# Fitting a small protein to a greasy helical face

How does a soluble protein hold on to a surface that offers mostly hydrocarbon? This site is a stretch of helices rich in leucine, isoleucine and aromatic rings, with a few charges at one end. It belongs to a Microascaceae protein from the family of membrane-associated proteins in eicosanoid and glutathione metabolism.

The target: MSSIALQIPQEYGYVILSGALTVLVGFWHGARVGPFRKRAGVPYPYLYASAEQTAAAKSQNEKDALYLFNCAQRGHGNFLEGHTSFLYLLLAAGLKYPVTSAALGAWWSFSRVLYAIGYTNVDKKNGTGRYIGSGQYISFLGLLGLTIKTGLDMVNA

Our starting minibinder: SEDEEALEIAEKLEEKADFVHTFKFKDGPDGEEVVVTIFIVKDDGEQFVVALVDTDDGDDDDLFLISFNEEDLDEVVEYLDEDD

This is the structural model for those sequences.
Amino acid sequence: MSSIALQIPQEYGYVILSGALTVLVGFWHGARVGPFRKRAGVPYPYLYASAEQTAAAKSQNEKDALYLFNCAQRGHGNFLEGHTSFLYLLLAAGLKYPVTSAALGAWWSFSRVLYAIGYTNVDKKNGTGRYIGSGQYISFLGLLGLTIKTGLDMVNA
Amino acid sequence: SEDEEALEIAEKLEEKADFVHTFKFKDGPDGEEVVVTIFIVKDDGEQFVVALVDTDDGDDDDLFLISFNEEDLDEVVEYLDEDD
Repeated sequence: MSSIALQIPQEYGYVILSGALTVLVGFWHGARVGPFRKRAGVPYPYLYASAEQTAAAKSQNEKDALYLFNCAQRGHGNFLEGHTSFLYLLLAAGLKYPVTSAALGAWWSFSRVLYAIGYTNVDKKNGTGRYIGSGQYISFLGLLGLTIKTGLDMVNA
Repeated sequence: SEDEEALEIAEKLEEKADFVHTFKFKDGPDGEEVVVTIFIVKDDGEQFVVALVDTDDGDDDDLFLISFNEEDLDEVVEYLDEDD
């Protein structure tokens, strides 16, 4: 005998909402870059301020604006790089552990906002302010473990 | 057993990690206790992250000790053994 019935618990609605929150946070990251780009004077389609622009900066305010723009853009890019993997883990682990997964998803979203804000701290060199968002790691590794557990349970059912 | 080994590592991490945080929930079809603990270890200016994922349904525990890669986990285990 090798068939299973998959029932989606009612609490999976929290997983869906938690996933929607990650999408809204993604939009926020993209929208957030706009003011930094304007302040730095970096036109579309350029993704980052160049080393040449930074070297040509005539004031500390201009250098700071270019730095912060690159930080905001890198924070946005970092979010996009991890977002697909996180969504998969959230949706998969949520099949068996919807309350836990949704809570970890919300925690991830909160931590990602802190990560992006911390990245754009002018007083922190090399973007090191982003580490105030390190809470995201419990969400990612927790969901990875729960996804593995869920998959193994289904295979061994 | 792998579960016993994971518990031994986790016990050492509780004492030696620079940061420990735990989420606990009642969840799953069997009303399981789901415990997710993160450990952060700082060694030589580097940061290593390990998580313990524990699901307990009253009969049997499933324990997963997880890191982003095997190298980080190996470094943490080596770190834990240095100061015995």

All structures and outcomes here are computed, and no experiment supports them.

The binder lays a four-stranded sheet across those helices. Every swap is in the binder, and any residue numbered above 84 is the target's. Each variant is compared with the working design, the best so far, and is dropped unless it takes over that role.

## Glycine 28 to tyrosine, isoleucine 38 to lysine, serine 67 to methionine, phenylalanine 68 to tyrosine

Gly28 grazes Lys96 and Tyr97, and Ser67 grazes Leu141. Ile38 rests on Tyr137 and Ile138, while Phe68 covers Tyr137, Phe140 and Leu141. By the model, this variant is far less likely to bind. No reliable pose emerges. Lys38 is one suspect, since burying a charge against hydrocarbon is costly.

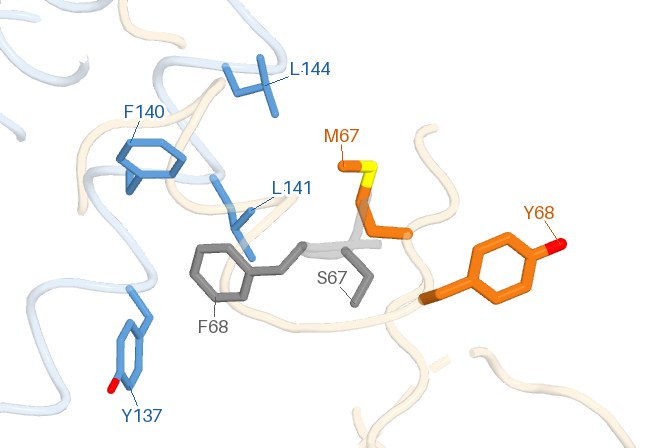
Phenylalanine 68 to tyrosine and serine 67 to methionine, overlaid on the earlier pose near Tyr137, Phe140 and Leu141, with old side chains gray, new ones orange and the target blue. These views use one predicted model apiece and draw its polar contacts as dashes; a bond that most other predictions lack is treated as absent in the text.

## Threonine 55 to isoleucine, serine 67 to alanine, phenylalanine 68 to glutamate

Thr55 leans on Tyr97, while Ser67 and Phe68 share Leu141. The variant comes out far behind in the prediction, with no dependable placement. Glutamate probably suits the greasy patch under position 68 poorly.

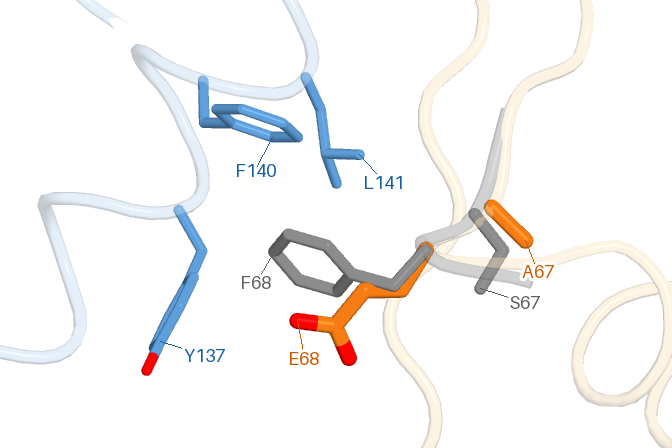
Phenylalanine 68 to glutamate and serine 67 to alanine, beside Tyr137, Phe140 and Leu141.

## Phenylalanine 19 to methionine, valine 36 to isoleucine, valine 53 to isoleucine

Phe19 has no steady partner. Val36 touches Ile138 and Gly142, and Val53 sits over Gly142, Gly145 and Leu146. These swaps are predicted to destabilize the complex severely, leaving its geometry uncertain. Glycines let a sheet approach a helix closely, so extra bulk at 53 may not fit.

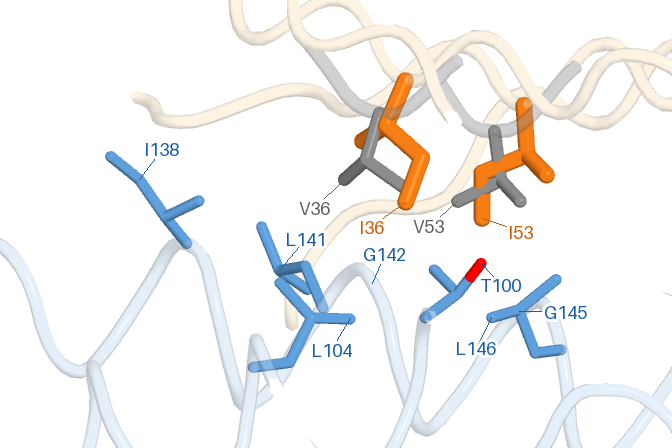
Valines 36 and 53 to isoleucine, around Ile138, Gly142, Gly145 and Leu146.

## Phenylalanine 25 to tyrosine, serine 67 to valine

Phe25 lies against Thr100 and Ala103, and Ser67 skims Leu141. Binding becomes much less likely, by the model, which finds no convincing arrangement. Perhaps the site fits phenylalanine too closely to accept a hydroxyl, though Val67 could also be responsible.

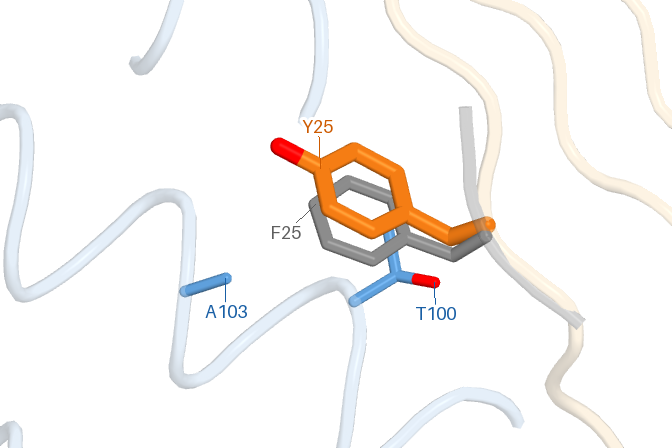
Phenylalanine 25 to tyrosine, beside Thr100 and Ala103.

## Phenylalanine 23 to methionine, valine 36 to isoleucine, phenylalanine 68 to leucine

Phe23 touches Leu104, Trp107 and Ile138. Val36 meets Ile138 and Gly142, and Phe68 covers Tyr137, Phe140 and Leu141. This variant comes out ahead in the prediction and becomes the working design. Met23 gives up Leu104, Ile36 picks it up, and Leu68 keeps the ring's partners. Shrinking one side chain may make room for its larger neighbor, but no swap earns the credit alone.

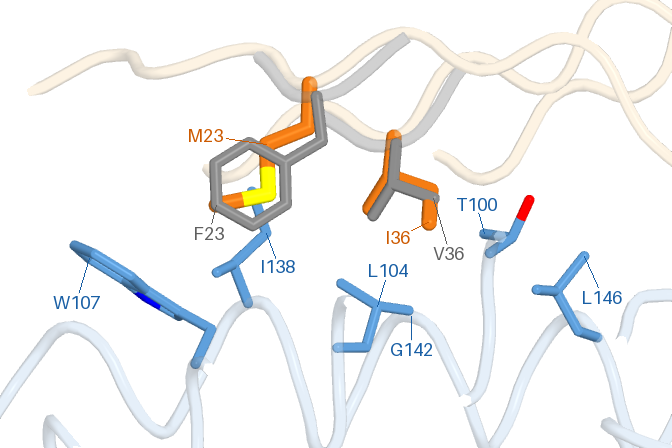
Valine 36 to isoleucine and phenylalanine 23 to methionine, among Leu104, Trp107 and Ile138.

## Methionine 23 to threonine, aspartate 27 to arginine, threonine 55 to leucine, aspartate 62 to tryptophan

Met23 contacts Trp107 and Ile138, Thr55 meets Tyr97, and Asp62 forms a salt bridge with Lys149. Asp27 hydrogen-bonds to the backbone of Val99 and Thr100, and to the Thr100 side chain. The prediction puts this variant far behind, without a trustworthy pose. A carboxylate suits the exposed amides at the start of a helix, and arginine probably cannot replace it. The salt bridge is forfeited too.

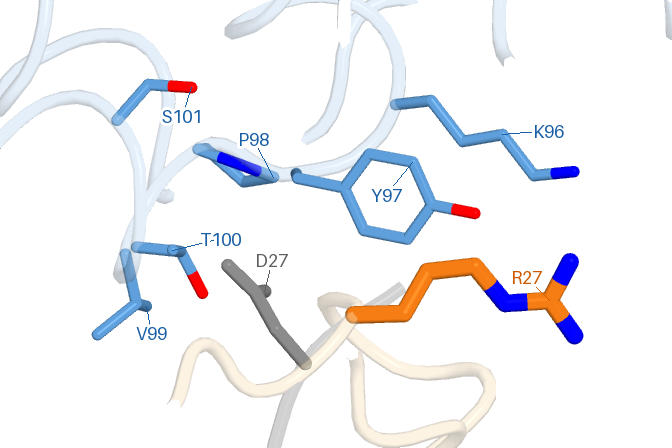
Aspartate 27 to arginine, overlaid on the earlier pose near Tyr97, Val99 and Thr100.

## Phenylalanine 25 to leucine, isoleucine 38 to leucine, serine 67 to aspartate

Phe25 rests on Thr100 and Ala103, Ile38 on Tyr137 and Ile138, and Ser67 just reaches Leu141. A large destabilization of the complex is predicted. Leu25 trades Ala103 for Leu104, Leu38 adds Leu141, and Asp67 makes no steady contact. Elsewhere, binder Glu32 loses its hydrogen bond to Tyr97. These modest shifts do not readily explain so large a drop.

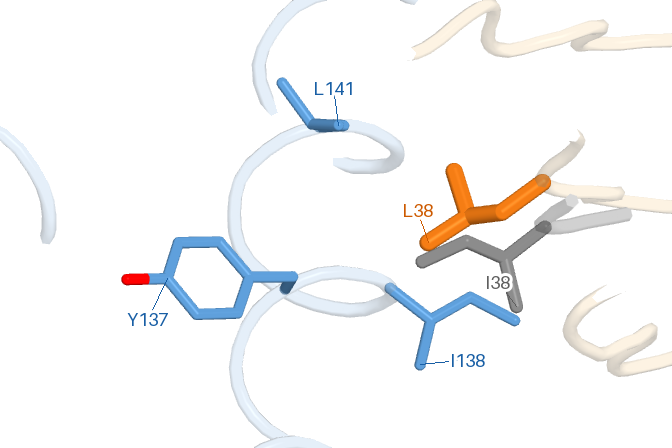
Isoleucine 38 to leucine, beside Tyr137, Ile138 and Leu141.

## Glycine 28 to serine, valine 49 to alanine

Gly28 brushes Lys96 and Tyr97 from a loop, and Val49 touches Tyr137. By the model, the variant is less likely to bind. The pose shifts, bringing Ser28 to the target's Glu11 and Ala49 to Leu141. Met23 loses Trp107, and the Glu32 hydrogen bond disappears. The loop may need glycine's flexibility, or alanine may be too short for Tyr137.

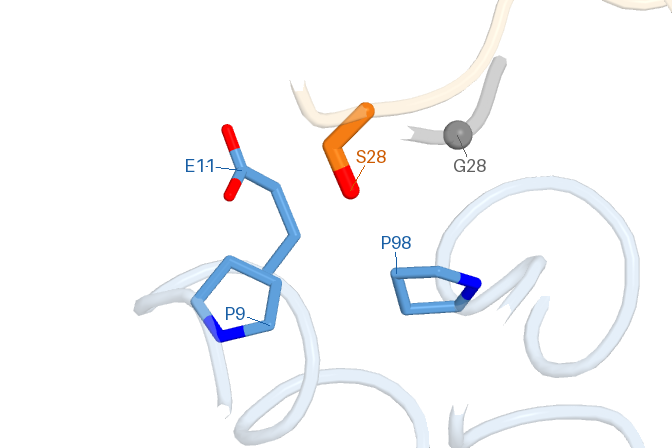
Glycine 28 to serine, with the old binder overlaid on the new pose, near the target's Pro9, Glu11 and Pro98.

## Methionine 23 to phenylalanine, aspartate 27 to asparagine, valine 53 to asparagine

Met23 lies on Trp107 and Ile138, Asp27 bonds to Val99 and Thr100, and Val53 covers Gly142, Gly145 and Leu146. The variant falls far behind in the prediction, and its placement is unresolved. Phe23 was tolerated at the start, so I suspect the asparagines: one removes a charge at the helix end, and the other brings an amide to a nonpolar surface.

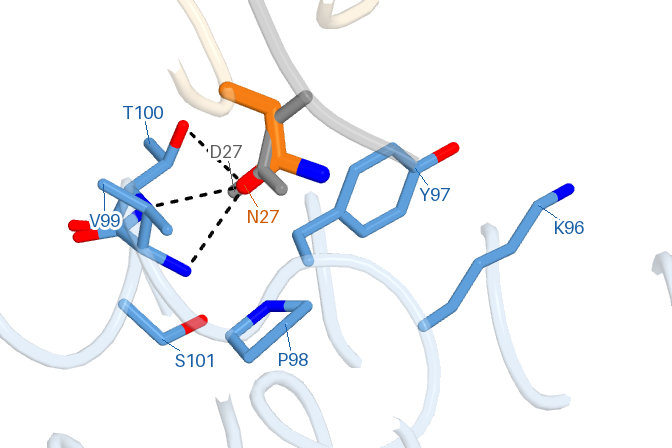
Aspartate 27 to asparagine, near Tyr97, Val99 and Thr100.

## Glutamate 32 to aspartate, valine 53 to aspartate, leucine 68 to glutamine

Glu32 hydrogen-bonds to Tyr97, Val53 covers the glycine patch, and Leu68 meets Tyr137, Phe140 and Leu141. The model makes binding far less likely and settles on no pose. Two greasy contacts turn polar, plausibly making them costly to bury.

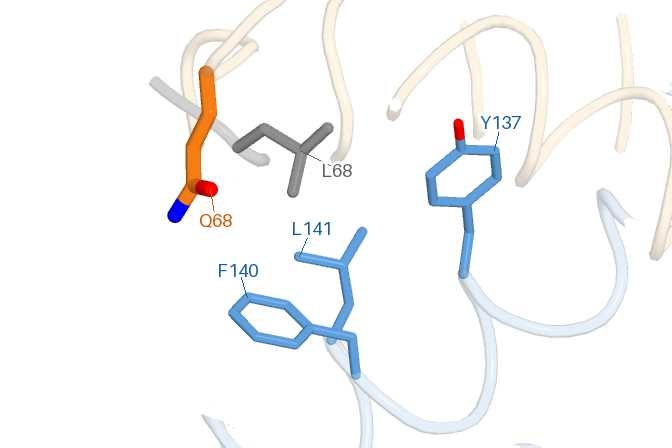
Leucine 68 to glutamine, overlaid on the earlier pose beside Tyr137, Phe140 and Leu141.

## Glutamine 47 to methionine, valine 49 to proline

Gln47 has no lasting contact, and Val49 leans on Tyr137. Together the swaps are predicted to stabilize the complex, so this is our new working design. Met47 brushes Ser134, while Pro49 keeps Tyr137. Proline often stacks well on aromatic rings, which may help, although the contacts change little.

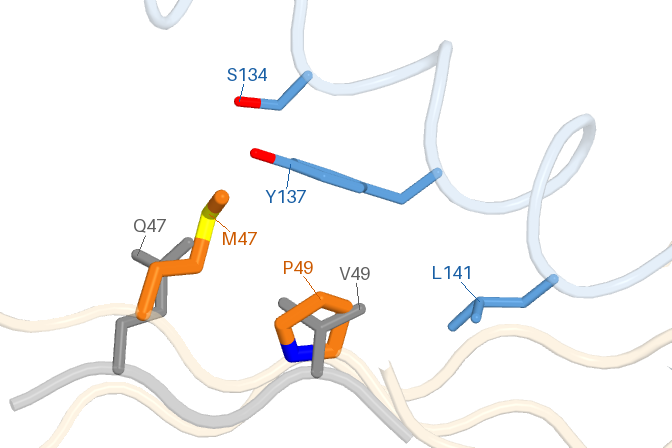
Valine 49 to proline and glutamine 47 to methionine, near Ser134 and Tyr137.

## Histidine 21 to tyrosine, isoleucine 38 to alanine

His21 only skims Ile138, while Ile38 rests on it and on Tyr137. The prediction is about level, so the working design stands. Tyr21 reaches Trp107 and Ile138 and hydrogen-bonds to Ser134 and the Gly135 backbone. Ala38 keeps only Ile138, and binder Phe64 loses Ile148 and Leu152. Gains and losses may cancel.

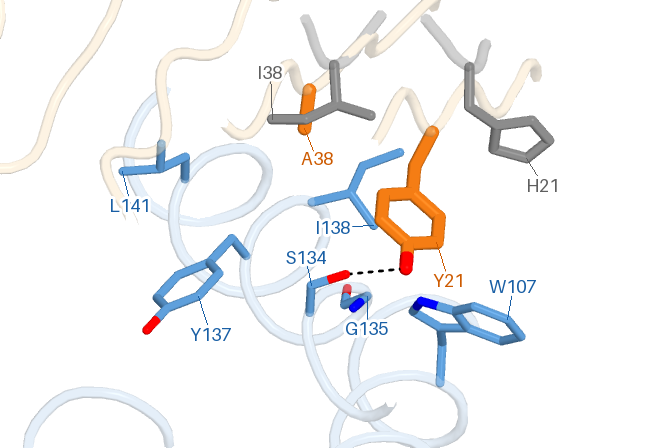
Histidine 21 to tyrosine and isoleucine 38 to alanine, among Trp107, Ser134, Gly135 and Ile138.

## Aspartate 3 to alanine, histidine 21 to tyrosine, tyrosine 79 to phenylalanine

Asp3 and Tyr79, in the binder's helices, have no steady target partners, and His21 grazes Ile138. This variant comes out behind in the prediction. Tyr21 now touches only Ile138, and the other two still make no contact. Tyrosine may need the space that Ala38 opened, though the helix swaps could also matter.

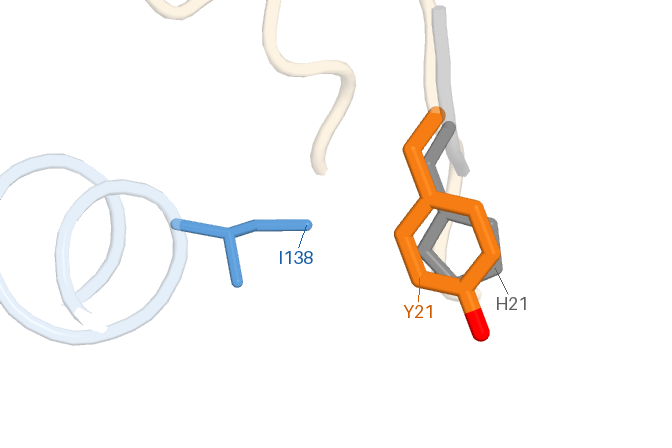
Histidine 21 to tyrosine, beside Ile138.

## Aspartate 27 to leucine, threonine 55 to asparagine, aspartate 62 to glutamine

Asp27 bonds to Val99 and Thr100, Thr55 touches Tyr97, and Asp62 pairs with Lys149. The complex is predicted to be greatly destabilized, with no credible pose. Leucine cannot accept hydrogen bonds through its side chain, and glutamine cannot form a salt bridge. Either loss could contribute.

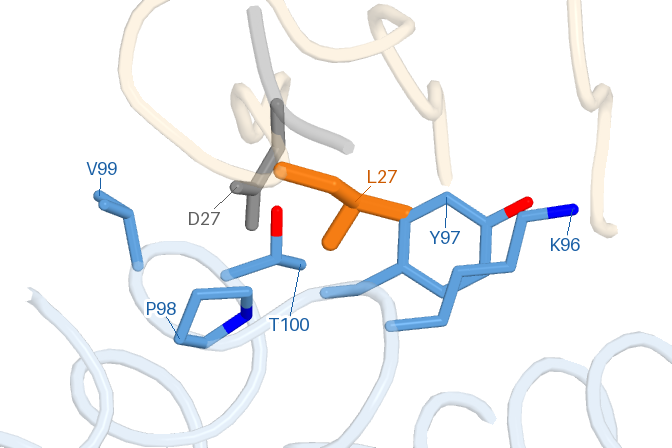
Aspartate 27 to leucine, overlaid on the earlier pose near Tyr97, Val99 and Thr100.

## Valine 34 to leucine, isoleucine 66 to valine

Val34 contacts Tyr97 and Leu146, and Ile66 contacts Leu144. By the model, binding is about as likely as before, and neither swap is kept. Leu34 adds Thr100 and Val66 adds Leu141, while Phe25 loses Ala103 and Ile36 loses Leu104. The packing seems to rearrange without improving.

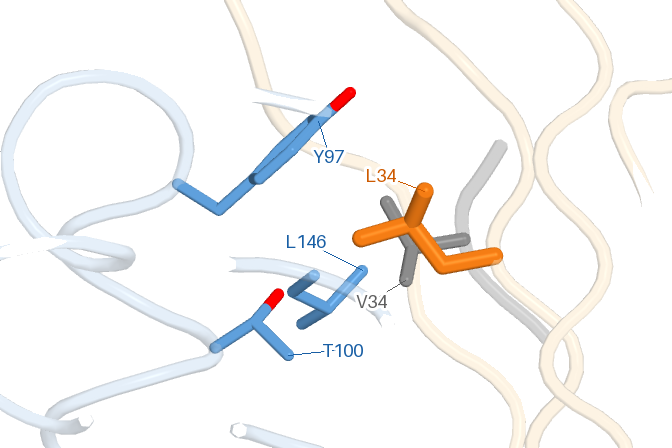
Valine 34 to leucine, among Tyr97, Thr100 and Leu146.

## Isoleucine 38 to alanine, aspartate 43 to lysine, serine 67 to alanine, glutamate 75 to lysine

Ile38 sits on Tyr137 and Ile138, and Ser67 grazes Leu141. Neither Asp43 nor Glu75 has a steady partner. The prediction puts this variant ahead, making it the working design. Ala38 retains only Ile138, Ala67 still grazes Leu141, and the lysines make no lasting contact. The contacts do not explain the gain. Possibly the lysines ease repulsion within this very acidic binder.

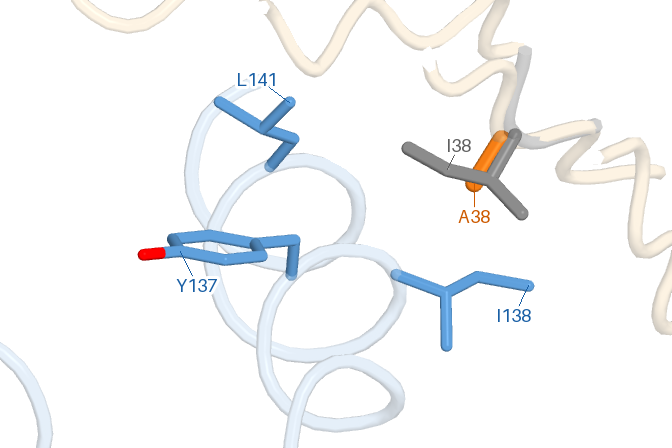
Isoleucine 38 to alanine, beside Tyr137, Ile138 and Leu141.

## Phenylalanine 19 to methionine, aspartate 60 to lysine, isoleucine 66 to valine

Of these, only Ile66 has a steady partner, Leu144. Predicted stability is essentially unchanged, and the working design stays. Met19 brushes Ser134, Lys60 stays clear, and Val66 again adds Leu141, while Glu32 loses a salt bridge to Lys149. Position 66 appears to accept either branched side chain.

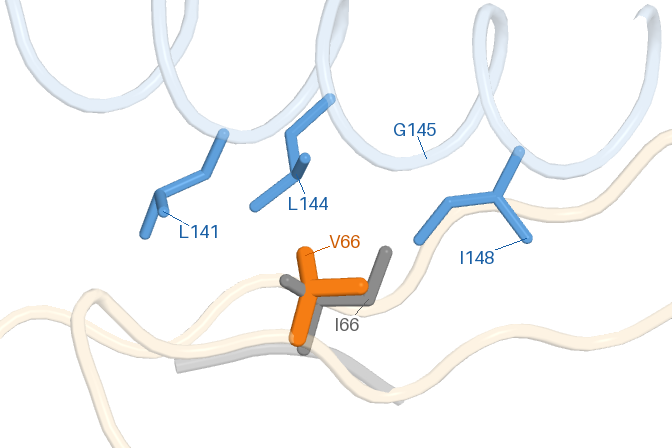
Isoleucine 66 to valine, near Leu141 and Leu144.

## Phenylalanine 25 to asparagine, alanine 67 to asparagine, leucine 68 to valine

Phe25 covers Thr100 and Ala103, Ala67 skims Leu141, and Leu68 meets Tyr137 and Phe140. The variant is much less likely to bind, by the model. Asn25 hydrogen-bonds to Thr100, but Asn67 and Val68 only graze Leu141, and Met23 slips off Trp107 and Ile138. One hydrogen bond probably cannot repay so much lost packing.

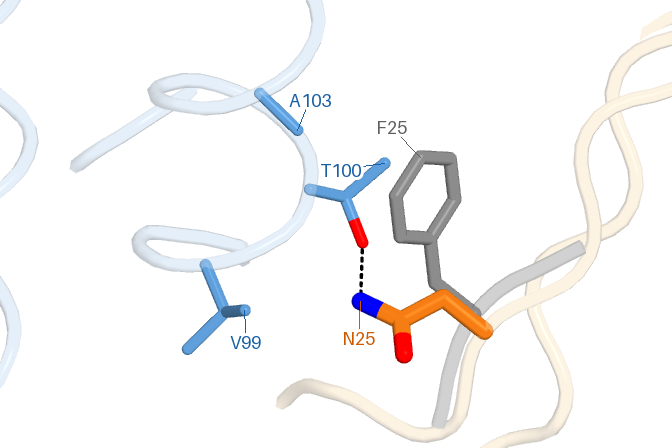
Phenylalanine 25 to asparagine, near Thr100 and Ala103.

## What this target wants

The best design overall is the variant that introduced Ala38, Lys43, Ala67 and Lys75, and it also carries Met23, Ile36, Met47, Pro49 and Leu68. It comes out far ahead of the start in the prediction, with a confidently modelled interface.

Its sequence: SEDEEALEIAEKLEEKADFVHTMKFKDGPDGEEVVITAFIVKKDGEMFPVALVDTDDGDDDDLFLIALNEEDLDKVVEYLDEDD

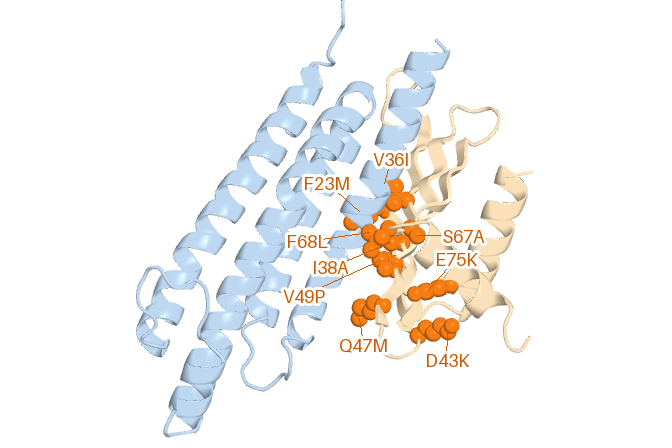
The final complex, with the target pale blue, the binder pale orange and side chains changed from the start as orange spheres.

The predictions favor a closely fitted nonpolar center. Met23 and Ile36 share Ile138 and reach Trp107 and Leu104 respectively, Phe25 covers Thr100 and Ala103, and compact Val53 lies over the glycines. Pro49 and Leu68 meet Tyr137, while Phe64 covers Ile148 and Leu152. Positions 34 and 66 tolerate modest changes in aliphatic size, and alanine suffices at 38.

At the rim, the predictions favor keeping three carboxylates: Asp27 at the start of the helix, Glu32 by Tyr97 and Lys149, and Asp62 against Lys149.

They disfavor polar or charged replacements in the greasy center, and every variant that replaces Phe25, Asp27 or Val53 falls far behind. Because the swaps come in groups, these preferences remain inferences. Added contacts alone do not reliably improve the predicted complex.